# Editing a minibinder against a bacterial DUF6017 domain-containing protein

The target, a DUF6017 domain-containing protein: MPFAHGEAATPPERKRTEAKSNSAVEIYREIIKDNIEYDHLIQNCKIDKDRLDEIVDLMLETVCTARKTIRIAGDDYPAELVKSKFLKLNSSHIEFVLDCMRENTTKVRNIKQYLKAVLFNAPSTIDSYYTALVNHDLYGGE

The starting minibinder: NEELKKELKELVKELIELLKKILKKVDNMKKSKKTKKEIKKSANSMMAIAKEIARMAEAADDLDEDDKQIKYAASIGQLRWAKRKYAQILQ

Predicted starting complex, target first:
Amino acid sequence: MPFAHGEAATPPERKRTEAKSNSAVEIYREIIKDNIEYDHLIQNCKIDKDRLDEIVDLMLETVCTARKTIRIAGDDYPAELVKSKFLKLNSSHIEFVLDCMRENTTKVRNIKQYLKAVLFNAPSTIDSYYTALVNHDLYGGE
Amino acid sequence: NEELKKELKELVKELIELLKKILKKVDNMKKSKKTKKEIKKSANSMMAIAKEIARMAEAADDLDEDDKQIKYAASIGQLRWAKRKYAQILQ
Repeated sequence: MPFAHGEAATPPERKRTEAKSNSAVEIYREIIKDNIEYDHLIQNCKIDKDRLDEIVDLMLETVCTARKTIRIAGDDYPAELVKSKFLKLNSSHIEFVLDCMRENTTKVRNIKQYLKAVLFNAPSTIDSYYTALVNHDLYGGE
Repeated sequence: NEELKKELKELVKELIELLKKILKKVDNMKKSKKTKKEIKKSANSMMAIAKEIARMAEAADDLDEDDKQIKYAASIGQLRWAKRKYAQILQ
């Protein structure tokens, strides 16, 4: 897809229902990578870079969709809700997803939908636990 | 999918039992009053999540088999993670 500023006479850029252009896609990729602290994550020798890149690509695909709803494990959500959630994911949320992928013993037929569901589940689960941990003297949580 | 649903329900039961144990023991922990309050809030929040997962598991019977598989597998991941993490509070 061409970028919205393809011609000099084009009117000012406006929101559209179309999928994001390649240039916009790369902008969102950098936003996602910054939010999850990608450069820090890949320096951890225990993290599989291929799995991390798979998660980033899926988040990017989801954030850049032109659809008005996004289906996750049989439920339809407003696309803007899912995009907002995915753009707020941090490194702790990604580590949760990686743990789930590593521990999963089920051979799911639709791995993309599985990853979307785990990503979608991450904020409430992680925030419930880490709120308690951050307020403890221990700071020894994961 | 029937085996996944059974595993999910067992994990819900186990997580709820763990969270109740935490709530029973929190007042005797050597922690500040603020820390004890946050542990209680966290355990109650996670208990609500576990109960919602149980309700979702029964409601998922109407979904096609691929969607059920995804819901059960993702929820099992949540429950295993939570069980592991909240067990650390008792250690």

Nothing here was measured: every structure and every effect on binding is a computed prediction.

## L63E and I70R

The binder's Leu63, in a loop, grazed the target's Ala73 and Gly74, while Ile70, on the third helix, packed against the target's Ala73 and Gln113. The mutant bearing L63E and I70R was predicted to underperform the starting design.

Arg70 hydrogen-bonded to the backbone of the target's Arg109 and lay against Gln113 and Tyr114. Glu63, however, sat near the target's Asp75, and repulsion between these acids may have outweighed any gain.

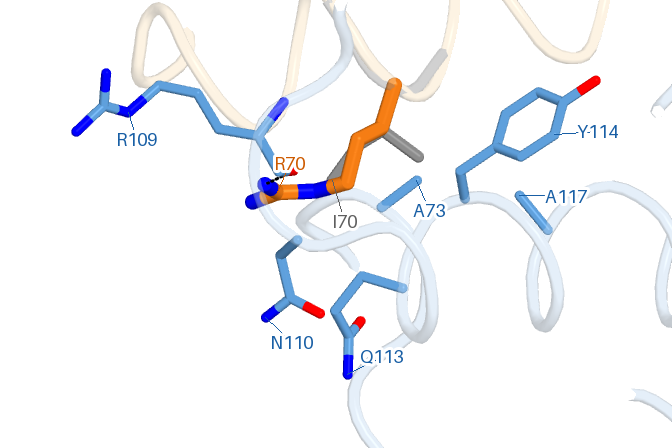
I70R beside Ala73, Arg109, Gln113 and Tyr114, with the old side chain gray, the new one orange and target residues blue. The close-ups each come from a single predicted structure, whose polar contacts are dashed; some don't hold up in repeat predictions, and the text doesn't count them.

## R84N and Y86M

Late in the binder's third helix, Arg84 formed salt bridges with the target's Asp99 and Glu103. Tyr86 rested on the target's Tyr129 and hydrogen-bonded to the backbone there and at Ser128. The computed call for R84N with Y86M was that binding went down.

Asn84 managed only a hydrogen bond to Glu103, and Met86 kept the packing without the hydrogen bonds. Removing a positive charge from an acidic patch was a plausible cost.

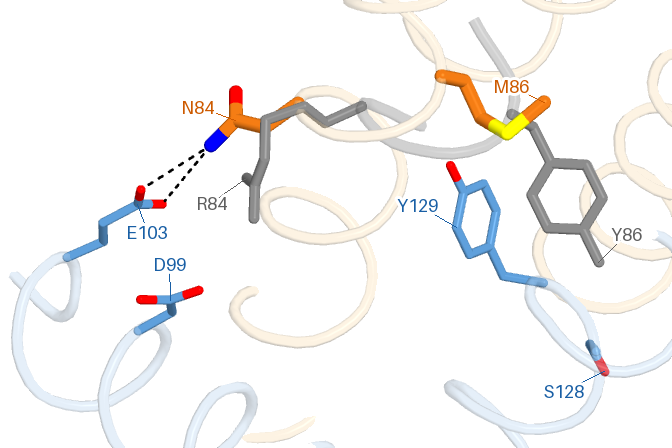
R84N and Y86M with the target's Asp99, Glu103, Ser128 and Tyr129.

## K31R and D67E

The binder's Lys31, in a loop, had no lasting target contact. Asp67, early in the third helix, paired with the target's Arg71 and packed against its Ala73 and Gly74. Predicted affinity after K31R and D67E was essentially unchanged.

Arg31 merely brushed the target's Leu138, and Glu67 kept the salt bridge. Either acid apparently suited Arg71.

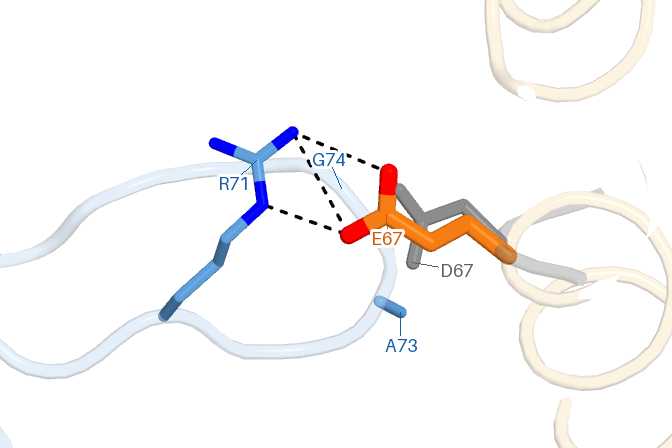
D67E with the target's Arg71, Ala73 and Gly74.

## Q69D and A73E

On the third helix, the binder's Gln69 packed against the target's Thr106 and Val108 and hydrogen-bonded to the backbone of Lys107 and Arg109. The binder's Ala73 touched the target's Tyr114. The Q69D and A73E mutant was predicted to bind less strongly.

Asp69 traded the backbone bonds for a salt bridge to Arg109, while the binder's Asp66 lost its own. Unlike glutamine, aspartate cannot normally donate a side-chain hydrogen bond. Glu73 also put a charge against the target's Val108 and Tyr114, a probably unfavorable setting.

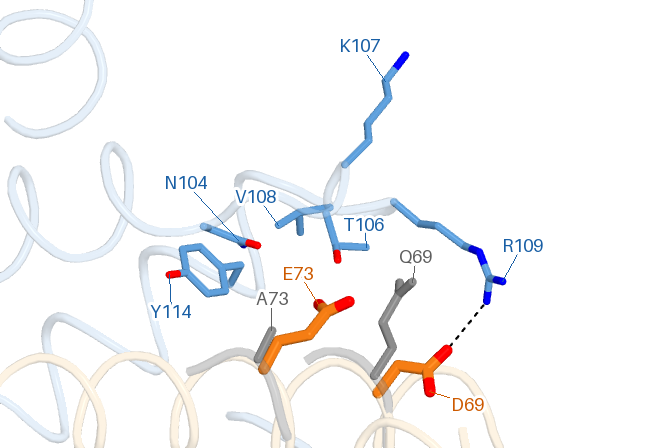
Q69D and A73E with the target's Thr106 through Arg109 and Tyr114.

## G77Q and Q78E

Midway along the third helix, the binder's Gly77 just reached the target's Cys100, and Gln78 hydrogen-bonded to the target's Asn121 and Thr125. With G77Q and Q78E, modelled binding fell sharply.

Gln77 packed on Cys100 and Glu78 kept the hydrogen bonds, but the binder's Ile49, Ala74 and Arg80 lost contacts. Added bulk at the glycine may have pushed the helix away, or the new charge may have been costly to bury.

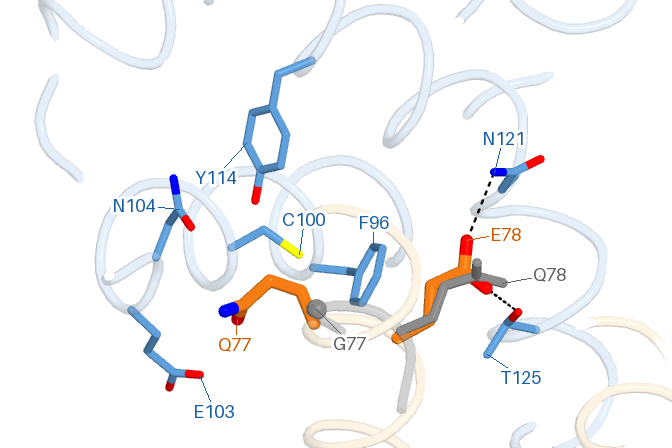
G77Q and Q78E with the target's Cys100, Asn121 and Thr125.

## W81L and K85H

The binder's Trp81, on the third helix, lay across the target's Phe96, Thr125, Ile126 and Tyr129. A turn later, Lys85 also leaned on Tyr129. In the prediction, the mutant carrying W81L and K85H underperformed the best design so far.

Leu81 touched the target's Phe96, Asp99 and Cys100, and His85 made no stable contact. Leucine was probably too small to cover the tryptophan's largely hydrophobic patch.

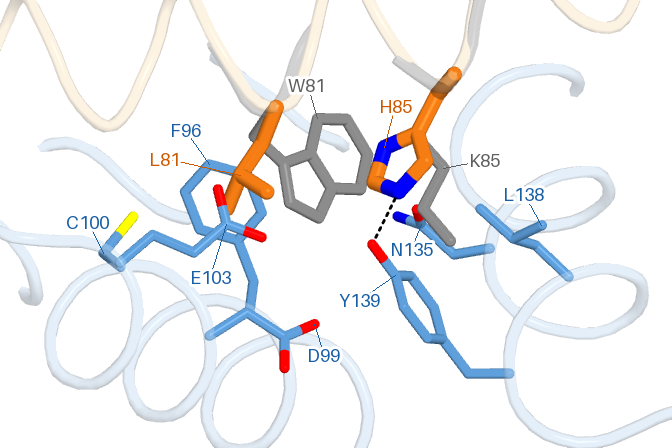
W81L and K85H with the target's Phe96, Asp99, Cys100 and Glu103.

## D66E and I70E

The binder's Asp66 formed a salt bridge with the target's Arg109, and Ile70 sat against the target's Ala73 and Gln113. For D66E with I70E, the forecast was that binding stayed flat.

Glu66 only skimmed the target's Arg109 and Asn110, while Glu70 preserved the isoleucine's packing. The salt bridge looked dispensable, although new contacts from the binder's Ala74 to the target's Tyr114 and Val118 may have compensated.

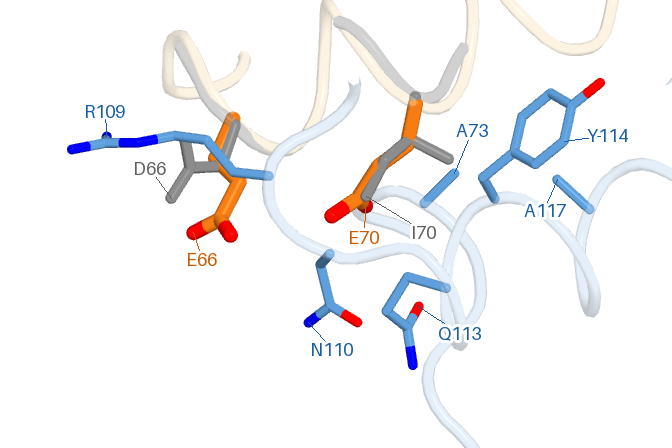
D66E and I70E with the target's Ala73, Arg109, Asn110 and Gln113.

## L4I and W81L

Leu4, on the binder's first helix, touched the target's Thr106, and Trp81 covered the patch around the target's Phe96 and Ile126. Expected affinity after L4I and W81L was reduced.

Ile4 still reached Thr106. Leu81 met the target's Phe96, Asp99, Glu103 and Tyr129 but missed Thr125 and Ile126, and the binder's second helix lost contacts too. With a conservative partner edit this time, suspicion fell more firmly on removing the tryptophan.

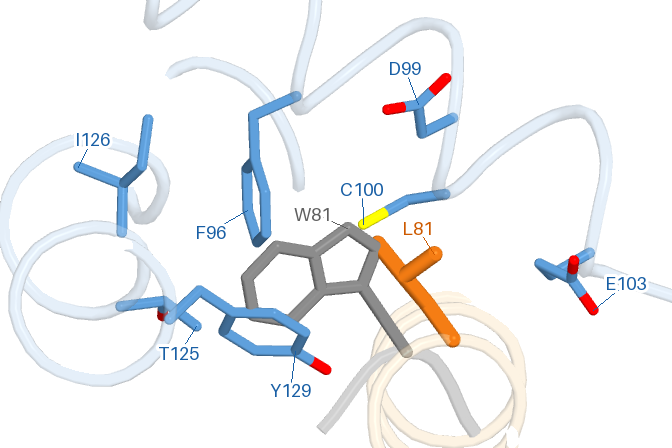
W81L with the target's Phe96, Asp99, Glu103, Thr125, Ile126 and Tyr129.

## R84K and Y86S

The binder's Arg84 bridged the target's Asp99 and Glu103, while Tyr86 engaged the target's Ser128 and Tyr129. The R84K and Y86S mutant was predicted to bind about as strongly as the best design so far.

Lys84 retained the salt bridge to Glu103, and Ser86 hydrogen-bonded to Tyr129. Compared with the asparagine and methionine mutant, this suggested that the charge at 84, a hydroxyl at 86, or both mattered more than the aromatic ring.

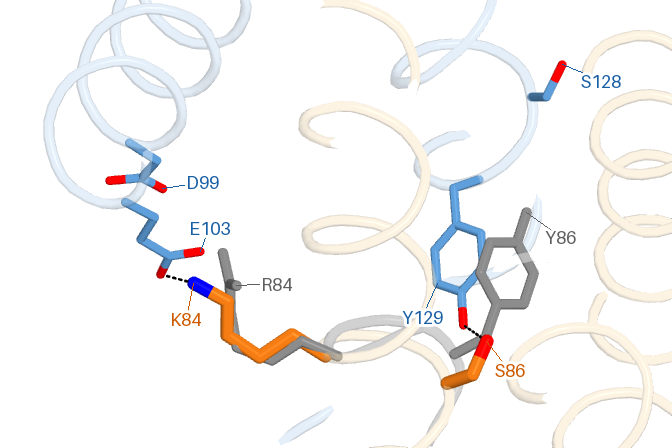
R84K and Y86S with the target's Asp99, Glu103, Ser128 and Tyr129.

## I70V and A73L

The binder's Ile70 packed against the target's Ala73 and Gln113, and the binder's own Ala73 met the target's Tyr114. With I70V and A73L, computed binding went up.

Val70 kept its predecessor's contacts and added Tyr114, while Leu73 spanned the target's Thr106 and Tyr114. Together they probably fitted more closely around the tyrosine, though neither edit was tested alone. Both were carried forward in the new best design so far.

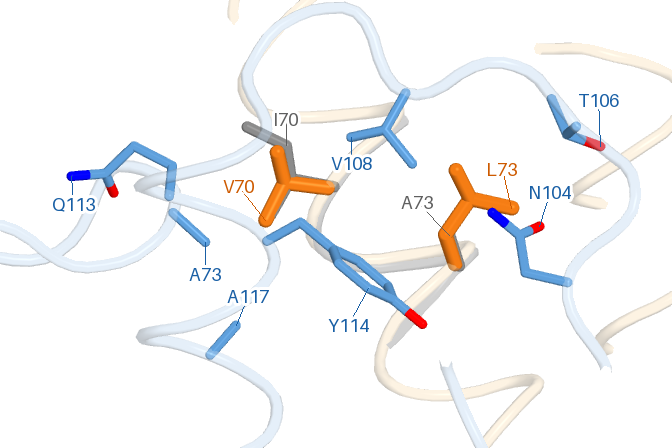
I70V and A73L with the target's Ala73, Thr106, Gln113 and Tyr114.

## S45H and D67W

Ser45, on the binder's second helix, hydrogen-bonded to the target's Ser128, and Asp67 paired with the target's Arg71. The mutant bearing S45H and D67W was predicted to fall far short of the best design so far.

It could not be placed reliably on the target, so its contacts were unknown. Both edits added bulk where small polar residues had fitted, and tryptophan could not form the salt bridge. Either might have been responsible.

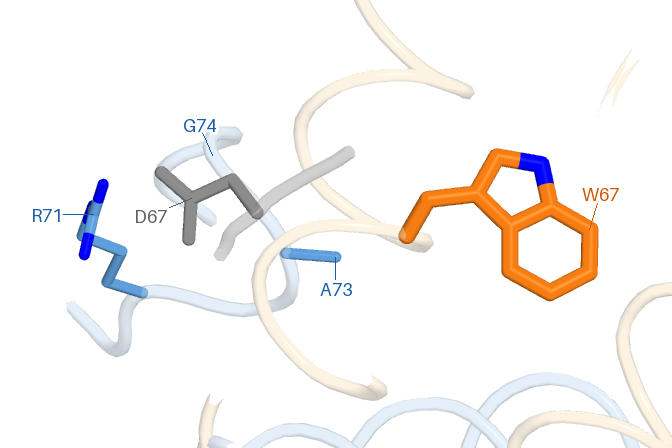
D67W, laid onto the earlier design's pose, with the target's Arg71, Ala73 and Gly74.

## E38R and A74I

The binder's Glu38, on the second helix, grazed the target's Ala132, and Ala74, on the third, packed against the target's Ala117. The computed call for E38R with A74I was a steep drop in binding.

Arg38 settled on Ala132, and Ile74 touched the target's Tyr114, Ala117, Val118 and Asn121. Yet the binder's Leu73 left Thr106, and Gln78 shifted from the side chain of Asn121 to its backbone. The branched isoleucine may have acted as a wedge, though the charge reversal could also have hurt.

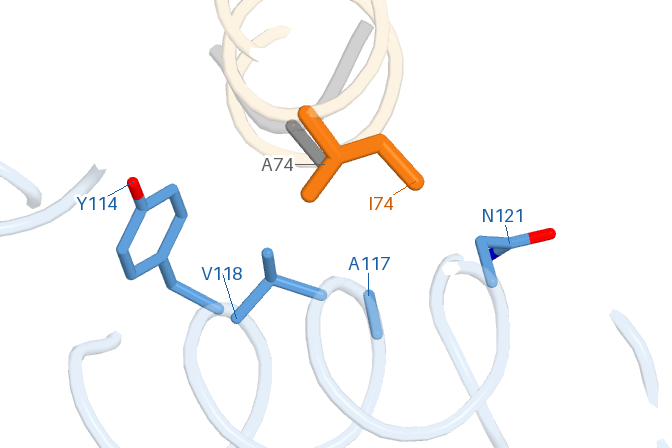
A74I with the target's Tyr114, Ala117, Val118 and Asn121.

## I49L and A82L

Ile49, on the binder's second helix, made glancing contact with the target's Ser124 and Thr125. Ala82, on the third, had no persistent target contact. Predicted affinity after I49L and A82L improved.

Leu49 remained marginal, but Leu82 packed on Thr125, which the binder's Trp81 no longer did. The binder's Ser42 also gained packing and a hydrogen bond with the side chain of the target's Ser128. Filling space beside Thr125 was a likely benefit, though not an isolated one. Both edits joined the best design so far.

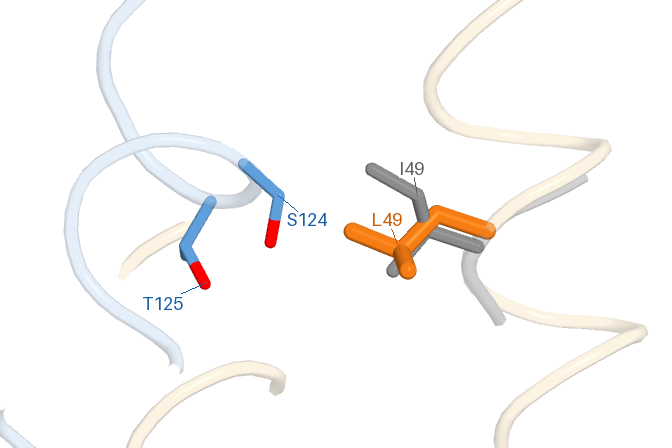
I49L with the target's Ser124 and Thr125.

## L63D and L82H

The binder's Leu63 now packed on the target's Gly74, and Leu82 on the target's Thr125. The L63D and L82H mutant was predicted to bind much less strongly.

Asp63 lost touch with the target. His82 still met Thr125, but the binder's Ser42 lost its hold on the target's Ser128. Polar replacements probably served these sites less well than leucine.

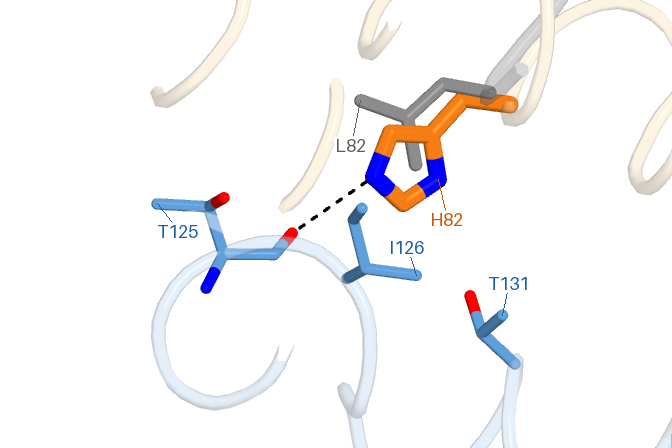
L82H with the target's Thr125, Ile126 and Thr131.

## L4F and L73F

The binder's Leu4 only brushed the target's Thr106, whereas Leu73 packed against both Thr106 and Tyr114. With L4F and L73F, modelled binding went down substantially.

Phe4 made no sustained contact. Phe73 reached the target's Lys107, Val108 and Tyr114 but left Thr106, and the binder's Ala74 came off the target's Ala117. The ring may have been too bulky to let the helix sit close.

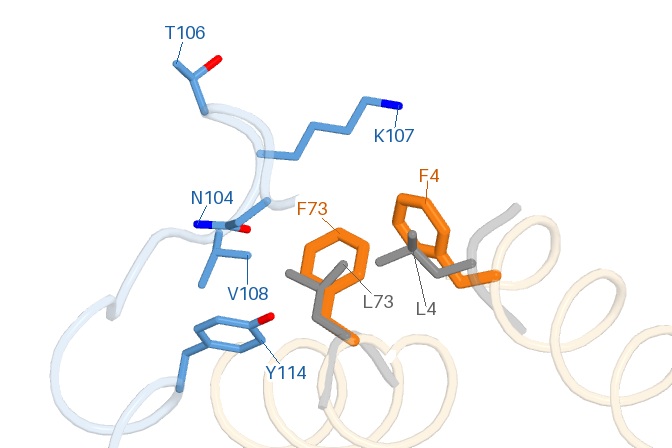
L4F and L73F with the target's Thr106, Lys107, Val108 and Tyr114.

## L63A and Q69E

The binder's Leu63 covered the target's Gly74, and Gln69 hydrogen-bonded to the backbone of the target's Lys107 and Arg109. The mutant with L63A and Q69E was predicted to underperform the best design so far by a wide margin.

Ala63 no longer held the target, and Glu69 hardly reached those residues. As with aspartate earlier, an acid apparently could not replace the amide at 69. Losing leucine's packing may have added to the cost.

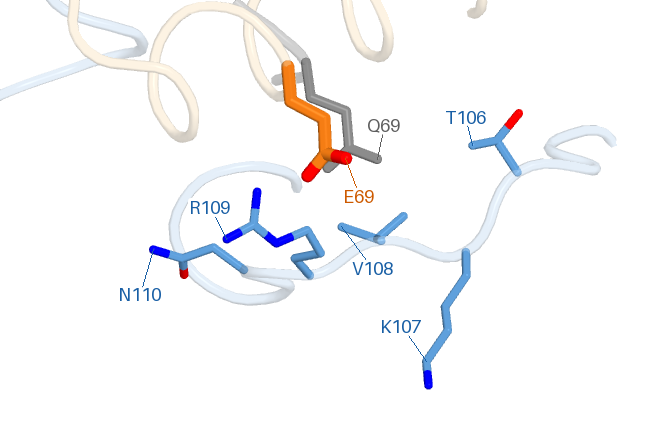
Q69E with the target's Thr106 through Asn110.

## M46L and L73M

Met46, on the binder's second helix, lightly touched the target's Ser124, Thr125 and Ser128, while Leu73 sat against the target's Thr106 and Tyr114. For M46L with L73M, the forecast was that binding dropped a long way.

Leu46 had no regular target contact, while Met73 kept leucine's partners and added the target's Val108. The binder's Ser42 and Ile89 lost some packing, but the contacts did not explain so large a decline.

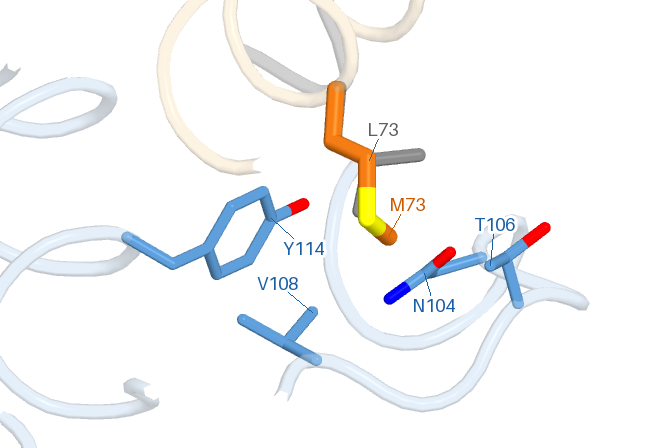
L73M with the target's Asn104, Thr106, Val108 and Tyr114.

## The final design

The best design overall carried I49L, I70V, A73L and A82L. It was predicted to bind far better than the start, with a confidently modelled interface.

Its sequence: NEELKKELKELVKELIELLKKILKKVDNMKKSKKTKKEIKKSANSMMALAKEIARMAEAADDLDEDDKQVKYLASIGQLRWLKRKYAQILQ

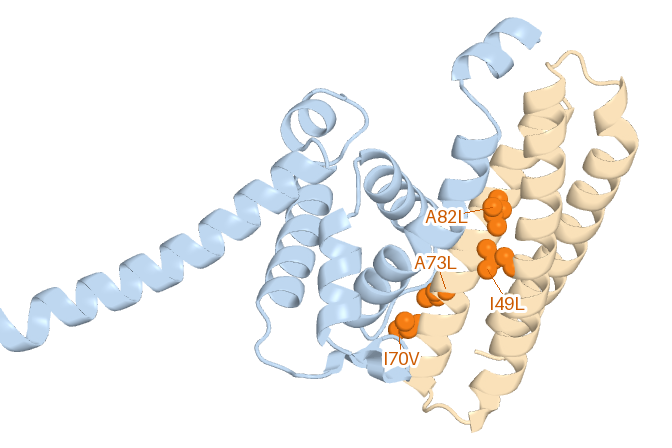
The whole final complex, with the target pale blue, the binder pale orange and side chains that differ from the start as orange spheres.

## What this target wants from a binder

The predictions favor an interface carried by the binder's third helix and supported by its second. The preferred hydrophobic residues are Val70 and Leu73 around the target's Tyr114, Trp81 over its Phe96, Ile126 and Tyr129, Leu82 against its Thr125, and Leu63 over its Gly74. The binder's Ala74 and Gly77 appear best left small.

Among polar contacts, they favor an acid at binder position 67 for the target's Arg71, and arginine or lysine at 84 for its Glu103. Glutamine suits 69, facing the backbone of the target's Lys107 and Arg109, and 78, facing its Asn121 and Thr125. The binder's Ser42 and Ser45 suit the surface around the target's Ser128.

The predictions disfavor acids at binder positions 63, 69 and 73, leucine at 81, a ring at 73, and extra bulk at 45, 74 or 77. Because edits came in pairs, each preference remains an inference, firmest where different mutants agreed.